Scientist: The target is an M15 family metallopeptidase from Niabella, and the binder is a 90-residue minibinder.

Target sequence: MTDNEVLAIYGSPGNTNNFTQILAPFPLVIAWDKNVLVQKLTCHKKIAQPLLNVLKDLLSTYGKKRLRELHIDYYGGLYNLRKMRGSATRWSRHSWAIAIDLDPERNLLREDHTTARFARSEYKPMIDIFYRHGFVGYGPEQDYDWMHFEIGI

Starting binder: MSRELVRELLRAARRIRRRQRRQGGGPELSEEDYRELMRYVEEIMRLIEEEYLFELEEMVYEGMKESPDVRAILMAASKRDPRVHDRFFT

The two are predicted to dock like this:
Amino acid sequence: MTDNEVLAIYGSPGNTNNFTQILAPFPLVIAWDKNVLVQKLTCHKKIAQPLLNVLKDLLSTYGKKRLRELHIDYYGGLYNLRKMRGSATRWSRHSWAIAIDLDPERNLLREDHTTARFARSEYKPMIDIFYRHGFVGYGPEQDYDWMHFEIGI
Amino acid sequence: MSRELVRELLRAARRIRRRQRRQGGGPELSEEDYRELMRYVEEIMRLIEEEYLFELEEMVYEGMKESPDVRAILMAASKRDPRVHDRFFT
């Protein structure tokens, strides 16, 4: 999805009037403070149901124990008003609260499929779940930033 | 000049992590280690944000990619200061 398409569908970046909270069906670990859990997630109103459906399908497919073992429940952020890395002008998709990061420590921005954890075959069901609900991953699409999943419709 | 700040950061992070492993400890930073690390991190973040020195950001990303020790230490610093996470892990 282009930036112009995102603006047309999701409005202005940083407009908190377009946001809502969802209650995840399982607690997620704060990736930068692993003793802290979060379950209320702030996201764009238009992705609330698709994102909730992703989280429900993740739980039913893996279960809580397997989600933890695979670090799929490691929350790296969702809403963040900021520019894209390396740009002074282009907004990150997180600025619209339409993108979620999972497990940043094992899926760094510059890691490609040879080292990123989410490129391994055991994560294919997770990736398929995101795509089933209208999300795309920068990993499968561009082979970098494998932590990043965003709405594709 | 400014590139040397990143090299010092990477060196400090690797040194801290090696010490932690020798002692059998987890990734949590002592106050002394945190203060040392953040002297570099805060100035690097300022240069990126205020002066648009994006090459420094790329050097840190490459350092984290090449070194699990650097990655672990910057994640530990993120616990104390989430701005580190926002800069280097999103």
């Amino acid at each position: 999805m282009t930036d112009n398409e995102v603006l047309a569908i999701y409005g202005s970046p940083g407009n908190t009037n377009n946001f809502t909270q969802i209650l995840a069906p399982f607690p997620l670990v704060i990736a930068w403070d692993k003793n802290v859990l979060v379950q209320k997630l702030t996201c764009h109103k238009k992705i609330a149901q698709p994102l909730l459906n992703v989280l429900k399908d993740l739980l039913s497919t893996y279960g809580k124990k397997r989600l933890r073992e695979l670090h799929i429940d490691y929350y790296g952020g969702l809403y963040n008003l900021r520019k894209m890395r390396g740009s002074a002008t282009r907004w990150s998709r997180h600025s619209w609260a339409i993108a979620i990061d999972l497990d940043p420590e094992r899926n760094l921005l510059r890691e490609d499929h040879t080292t990123a954890r989410f490129a391994r075959s055991e994560y294919k069901p997770m990736i398929d779940i995101f795509y089933r609900h209208g999300f795309v991953g920068y990993g499968p699409e561009q082979d970098y930033d494998w932590m990043h999943f965003e709405i594709g419709i | 000049m400014s590139r040397e700040l990143v090299r010092e950061l990477l060196r400090a992070a690797r040194r801290i992590r090696r010490r932690q492993r020798r002692q059998g400890g987890g990734p949590e930073l002592s106050e002394e280690d945190y203060r040392e690390l953040m002297r570099y991190v805060e100035e690097i973040m300022r240069l990126i944000e205020e002066e648009y020195l994006f090459e420094l950001e790329e050097m840190v990303y490459e350092g984290m990619k090449e070194s699990p020790d650097v990655r672990a230490i910057l994640m530990a610093a993120s616990k104390r200061d989430p701005r580190v996470h926002d800069r280097f892990f999103t």

Where do they meet?

Colleague: Mostly on target loops, around Trp32, Arg82 to Ala88, and Leu108 to Arg110. The target also contributes Gly76 and Asp101 from strands, and Pro104 and Glu105 from a helix. Every structure and every gain, loss or tie I describe is computed, not measured.

Scientist: Binder Tyr52, in a loop, touches target Ala88, and Phe54, in helix 3, lies against target Gly86, Ser87 and Ala88. Is binding enhanced by Tyr52Phe with Phe54Ile?

Colleague: No, it is predicted to be diminished. Neither new residue keeps a steady contact. Losing hold of that loop probably matters, but either change could be responsible.

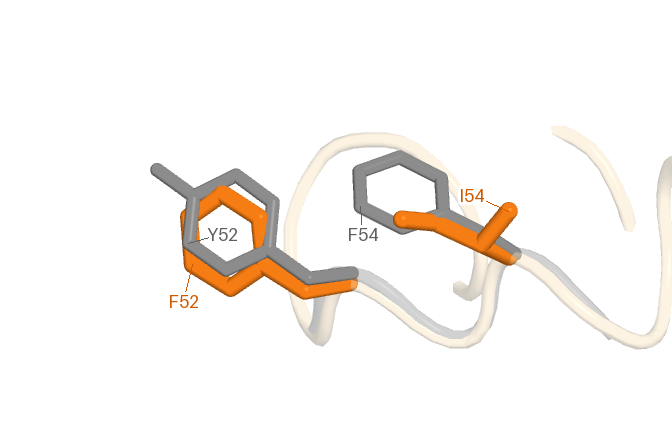
Tyr52Phe and Phe54Ile, with the old binder laid onto the new pose: old side chains are gray, new ones orange, and target residues, blue elsewhere, are too distant to draw. Dashes in these pictures mark polar contacts in a single prediction; the discussion ignores those that don't recur across predictions.

Scientist: In helix 4, binder Lys79 touches target Asp33 and shares a backbone hydrogen bond with target Trp32. Phe89, in helix 5, meets target Pro104 and Leu108. Is Lys79Gly with Phe89Ile likely to strengthen binding?

Colleague: No, it is expected to weaken it greatly. No reliable pose emerges. Glycine may loosen the helix, and isoleucine may cover less nonpolar surface.

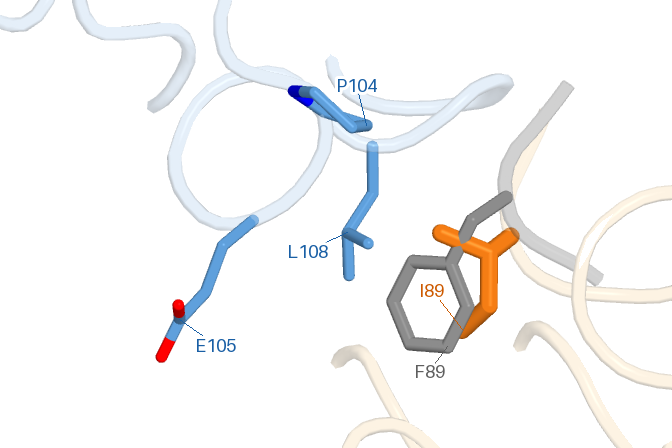
Phe89Ile beside target Pro104, Glu105 and Leu108.

Scientist: In helix 5, binder His85 touches target Trp32 and Gly76, while Asp86 hydrogen-bonds through its backbone to target Arg85. After His85Phe and Asp86Phe, does the binder bind more or less avidly?

Colleague: More avidly, the prediction suggests, so this mutant becomes the reference. Phe85 nestles among target Ala31, Trp32, Gly76 and Pro104. Phe86 also meets that tryptophan, and its backbone bonds to target Arg82 and Arg85. The rings plausibly suit this largely nonpolar patch.

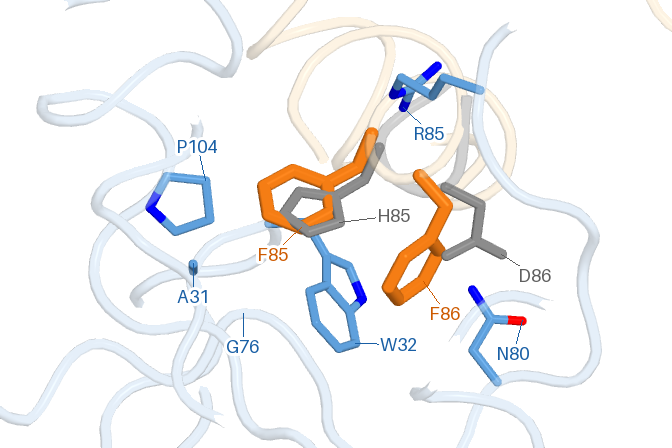
His85Phe and Asp86Phe with target Ala31, Trp32, Gly76, Asn80, Arg85 and Pro104.

Scientist: Phe85Gly takes one ring out of that patch. Before I put it on the order sheet, does it hurt binding?

Colleague: Yes, predicted binding suffers badly. Glycine only grazes target Trp32. The ring's packing seems important, though glycine may also destabilize the helix.

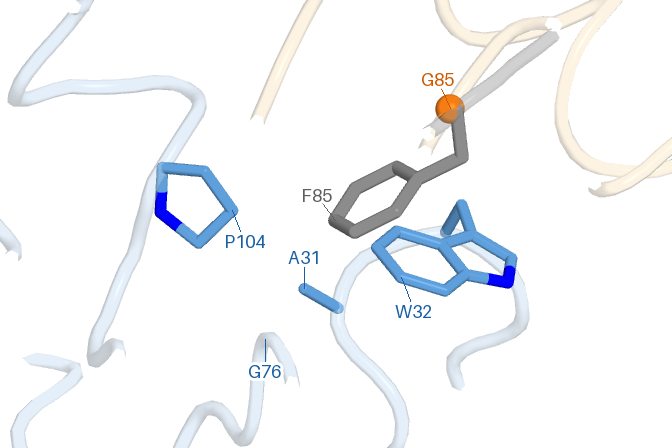
Phe85Gly with target Ala31, Trp32, Gly76 and Pro104.

Scientist: The binder's other ring, Phe86, rests on target Trp32. Is binding enhanced by Phe86Met?

Colleague: No, modelled binding is diminished. Methionine keeps that contact and both backbone bonds, so the contacts alone don't explain it. A flat, rigid ring may fit the tryptophan better than a flexible chain.

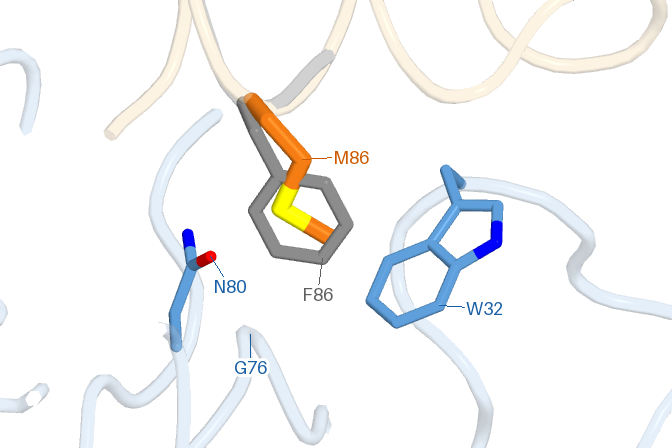
Phe86Met near target Trp32, Gly76 and Asn80.

Scientist: Is Phe86Leu, replacing the same ring, likely to strengthen binding?

Colleague: No, it is predicted to weaken it sharply. The backbone bonds survive, but leucine touches target Asn80 instead of Trp32. Being hydrophobic is apparently not enough here.

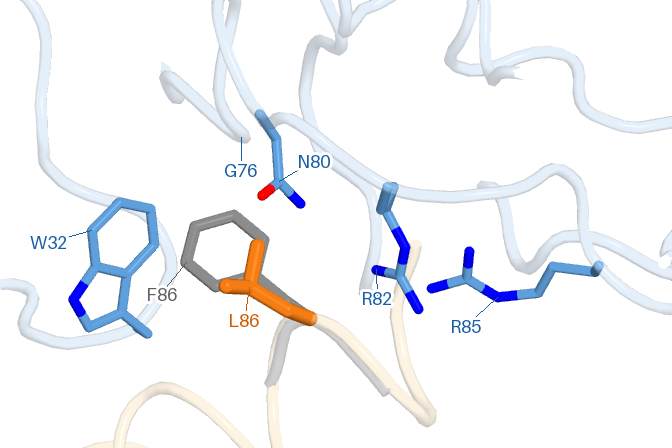
Phe86Leu with target Trp32, Gly76, Asn80, Arg82 and Arg85.

Scientist: The binder's terminal Thr90 hydrogen-bonds to target Arg82, makes a backbone bond to target Arg85, and touches target Pro104 and Met147. After Thr90Ile, is binding more or less avid?

Colleague: Less avid, by the computed estimate. Isoleucine retains the packing and backbone bond but loses the bond to target Arg82, which suggests the hydroxyl is useful.

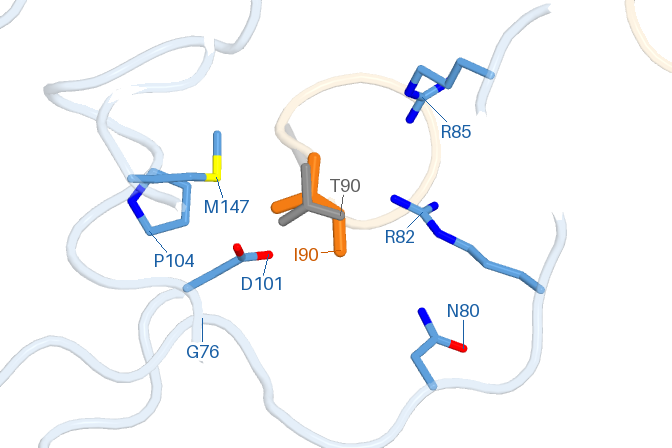
Thr90Ile with target Arg82, Arg85, Pro104 and Met147.

Scientist: Binder Tyr61, in helix 3, leans on target Arg110, and Phe85 occupies the patch by target Trp32. Before I order Tyr61Gln with Phe85Trp, does the pair hurt binding?

Colleague: No, it's predicted to be essentially neutral, and the reference stays. Gln61 touches target Leu109. Trp85 keeps the patch and hydrogen-bonds to the backbone of target Gly76, but binder Thr90 loses its bond to target Arg82 and its packing. Gains and losses may cancel.

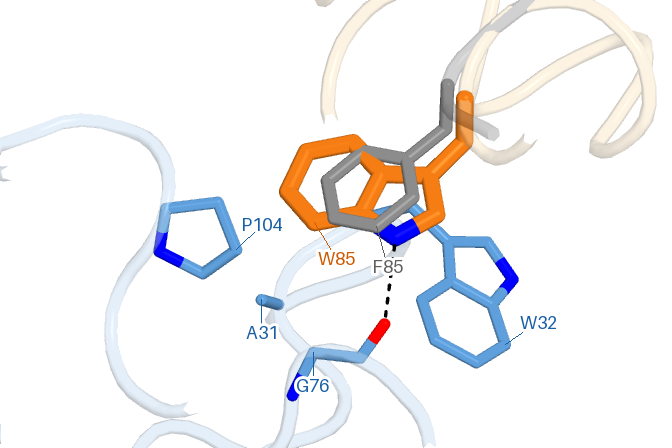
Phe85Trp among target Ala31, Trp32, Gly76 and Pro104.

Scientist: Binder Met75, in helix 4, lies against target Glu105. Is binding enhanced by Met75Lys?

Colleague: No, predicted binding is greatly diminished, with no dependable pose. A nearby glutamate doesn't guarantee a salt bridge, and the lysine's charge may be costly to bury.

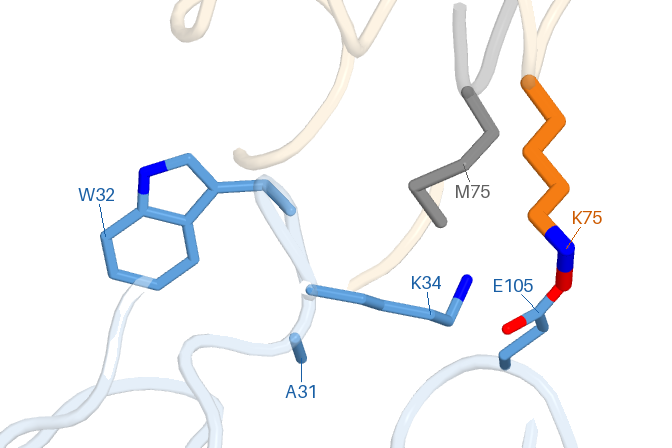
Met75Lys with target Ala31, Trp32, Lys34 and Glu105.

Scientist: Binder Pro82, in helix 5, touches target Trp32, and Thr90 sits by target Arg82, Pro104 and Met147. Is Pro82Trp with Thr90Tyr likely to strengthen binding?

Colleague: No, it is expected to weaken it severely. The binder can't be placed with confidence. Either bulky ring might crowd the interface.

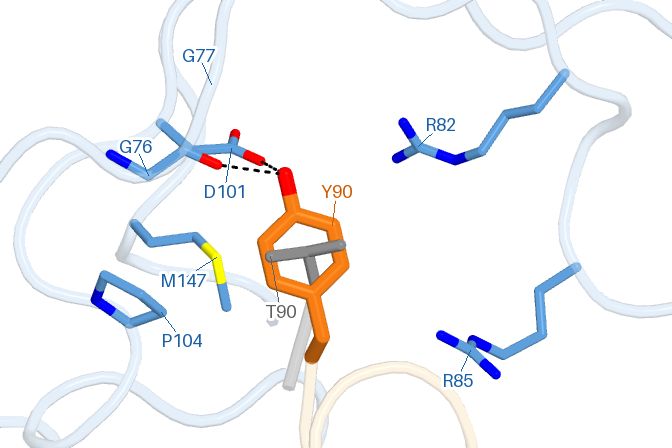
Thr90Tyr with target Arg82, Arg85, Asp101, Pro104 and Met147.

Scientist: Back to binder Phe86, on target Trp32. After Phe86Ile, does it bind more or less avidly?

Colleague: Less avidly, in the prediction. Isoleucine lies against target Asn80 and Arg82 instead, keeping only the backbone bond to target Arg85. This again suggests a preference for a ring, though the contacts don't explain why leucine fares worse.

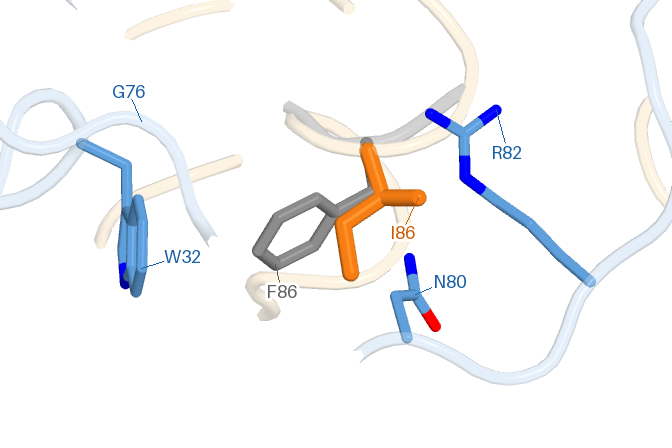
Phe86Ile with target Trp32, Gly76, Asn80 and Arg82.

Scientist: Thr90Glu replaces the threonine bonded to target Arg82. Before it goes on the order sheet, does it hurt binding?

Colleague: Yes, computed binding suffers. Glutamate forms a salt bridge with that arginine and hydrogen bonds to target Asn80 and His94, but presses against target Asp101. Repulsion between the acids may outweigh the gains.

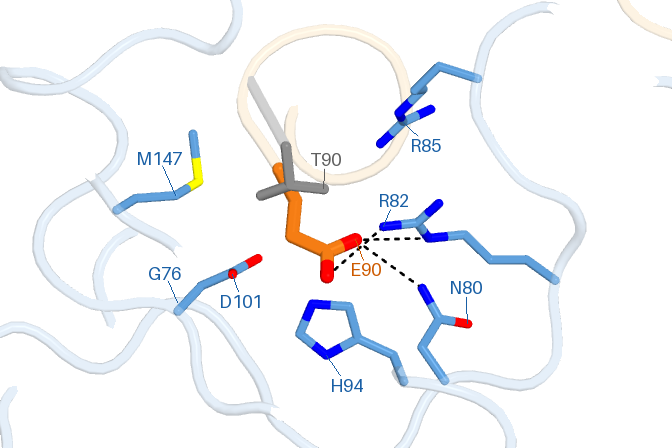
Thr90Glu with target Asn80, Arg82, His94 and Asp101.

Scientist: Binder Phe54 covers target Gly86 and Ser87, while Ser78, in helix 4, just brushes target Trp32. Is binding enhanced by Phe54Asn with Ser78Phe?

Colleague: No, it is predicted to fall steeply. Neither new residue finds a steady partner, the binder shifts, and its Tyr52 leaves target Ala88. Lost packing, added bulk or both could be the cause.

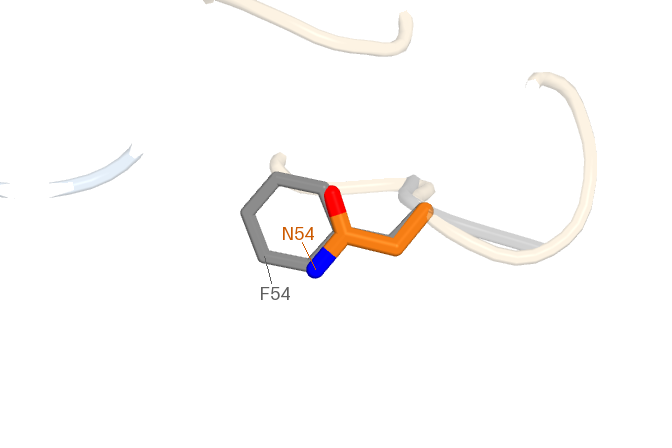
Phe54Asn, with the old binder laid onto the new pose and no target residue close enough to draw.

Scientist: Binder Arg71, in helix 4, touches target Leu108. Is Arg71His, together with Phe54Tyr over target Gly86 and Ser87, likely to strengthen binding?

Colleague: No, the expectation is weaker binding. Tyr54 keeps only target Gly86, and His71 trades target Leu108 for Glu105. Either loss of packing might account for it.

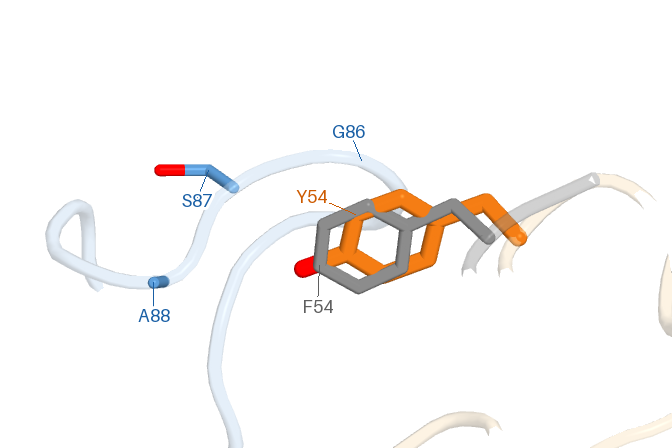
Phe54Tyr beside target Gly86, Ser87 and Ala88.

Scientist: Binder Tyr61 rests on target Arg110. After Tyr61Ile alone, is binding more or less avid?

Colleague: More avid, as modelled, and this mutant is the new reference. Isoleucine reaches target Arg85 and Leu109 as well as Arg110. Its compact, branched shape may fit better between the leucine and the arginines' nonpolar stems.

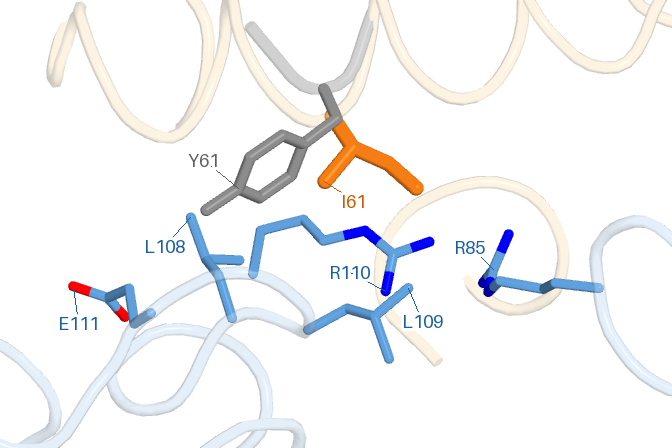
Tyr61Ile with target Arg85, Leu108, Leu109, Arg110 and Glu111.

Scientist: Binder Met64, also in helix 3, sits against target Leu108. Before I order Met64Ile, does it hurt binding?

Colleague: No, it's actually predicted to help, so the change joins the reference. Yet Ile64 scarcely reaches that leucine, and binder Ile61, Arg71 and Phe89 lose contacts. The interface doesn't explain this gain.

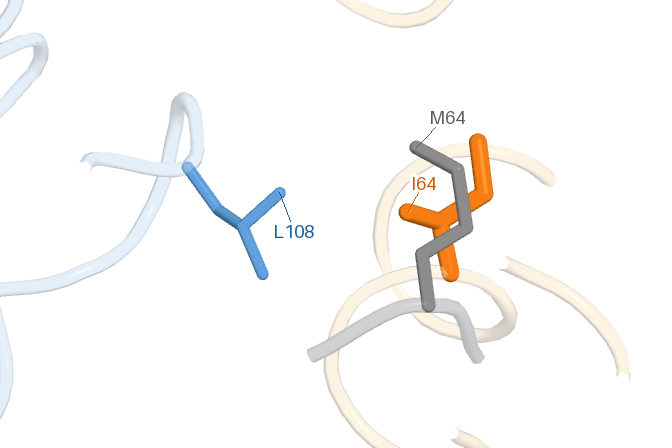
Met64Ile beside target Leu108.

Scientist: Binder Thr90 still bonds to target Arg82 and Arg85 and touches target Pro104 and Met147. Is binding enhanced by Thr90Ser?

Colleague: No, predicted binding is essentially unaltered, and threonine stays. Serine gives up the packing but hydrogen-bonds to target Asp101 and the backbone of target Gly76, which may compensate.

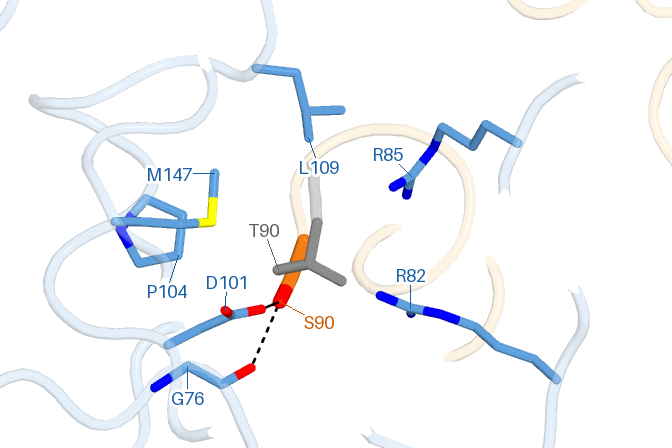
Thr90Ser with target Gly76, Arg82, Asp101, Pro104 and Met147.

Scientist: Which design comes out best overall?

Colleague: The one carrying Tyr61Ile, Met64Ile, His85Phe and Asp86Phe. It is predicted to bind far better than the start, with a confidently modelled interface.

Final binder: MSRELVRELLRAARRIRRRQRRQGGGPELSEEDYRELMRYVEEIMRLIEEEYLFELEEMVIEGIKESPDVRAILMAASKRDPRVFFRFFT

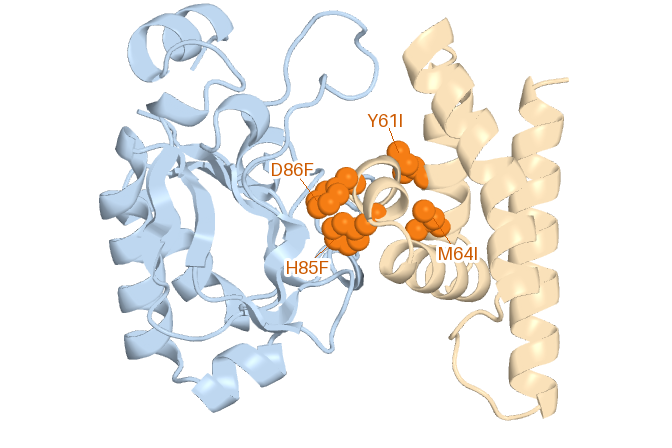
The final complex, with the target pale blue, the binder pale orange, and side chains that differ from the start as orange spheres.

Scientist: So what does this target want from a binder?

Colleague: The predictions favor aromatic rings at binder positions 85 and 86, gathered around target Trp32. They favor isoleucine at 61 and 64, facing the target's Leu108 to Arg110 loop, and a small hydroxyl-bearing residue at 90, where the binder's backbone engages target Arg82 and Arg85.

They also favor keeping binder Met75 and probably Phe54, although Phe54 is only ever changed alongside another residue. They argue against glycine at 85, aliphatic side chains at 86, lysine at 75, and isoleucine or glutamate at 90. Lys79Gly with Phe89Ile and Pro82Trp with Thr90Tyr look best avoided too, though that evidence applies only to the pairs.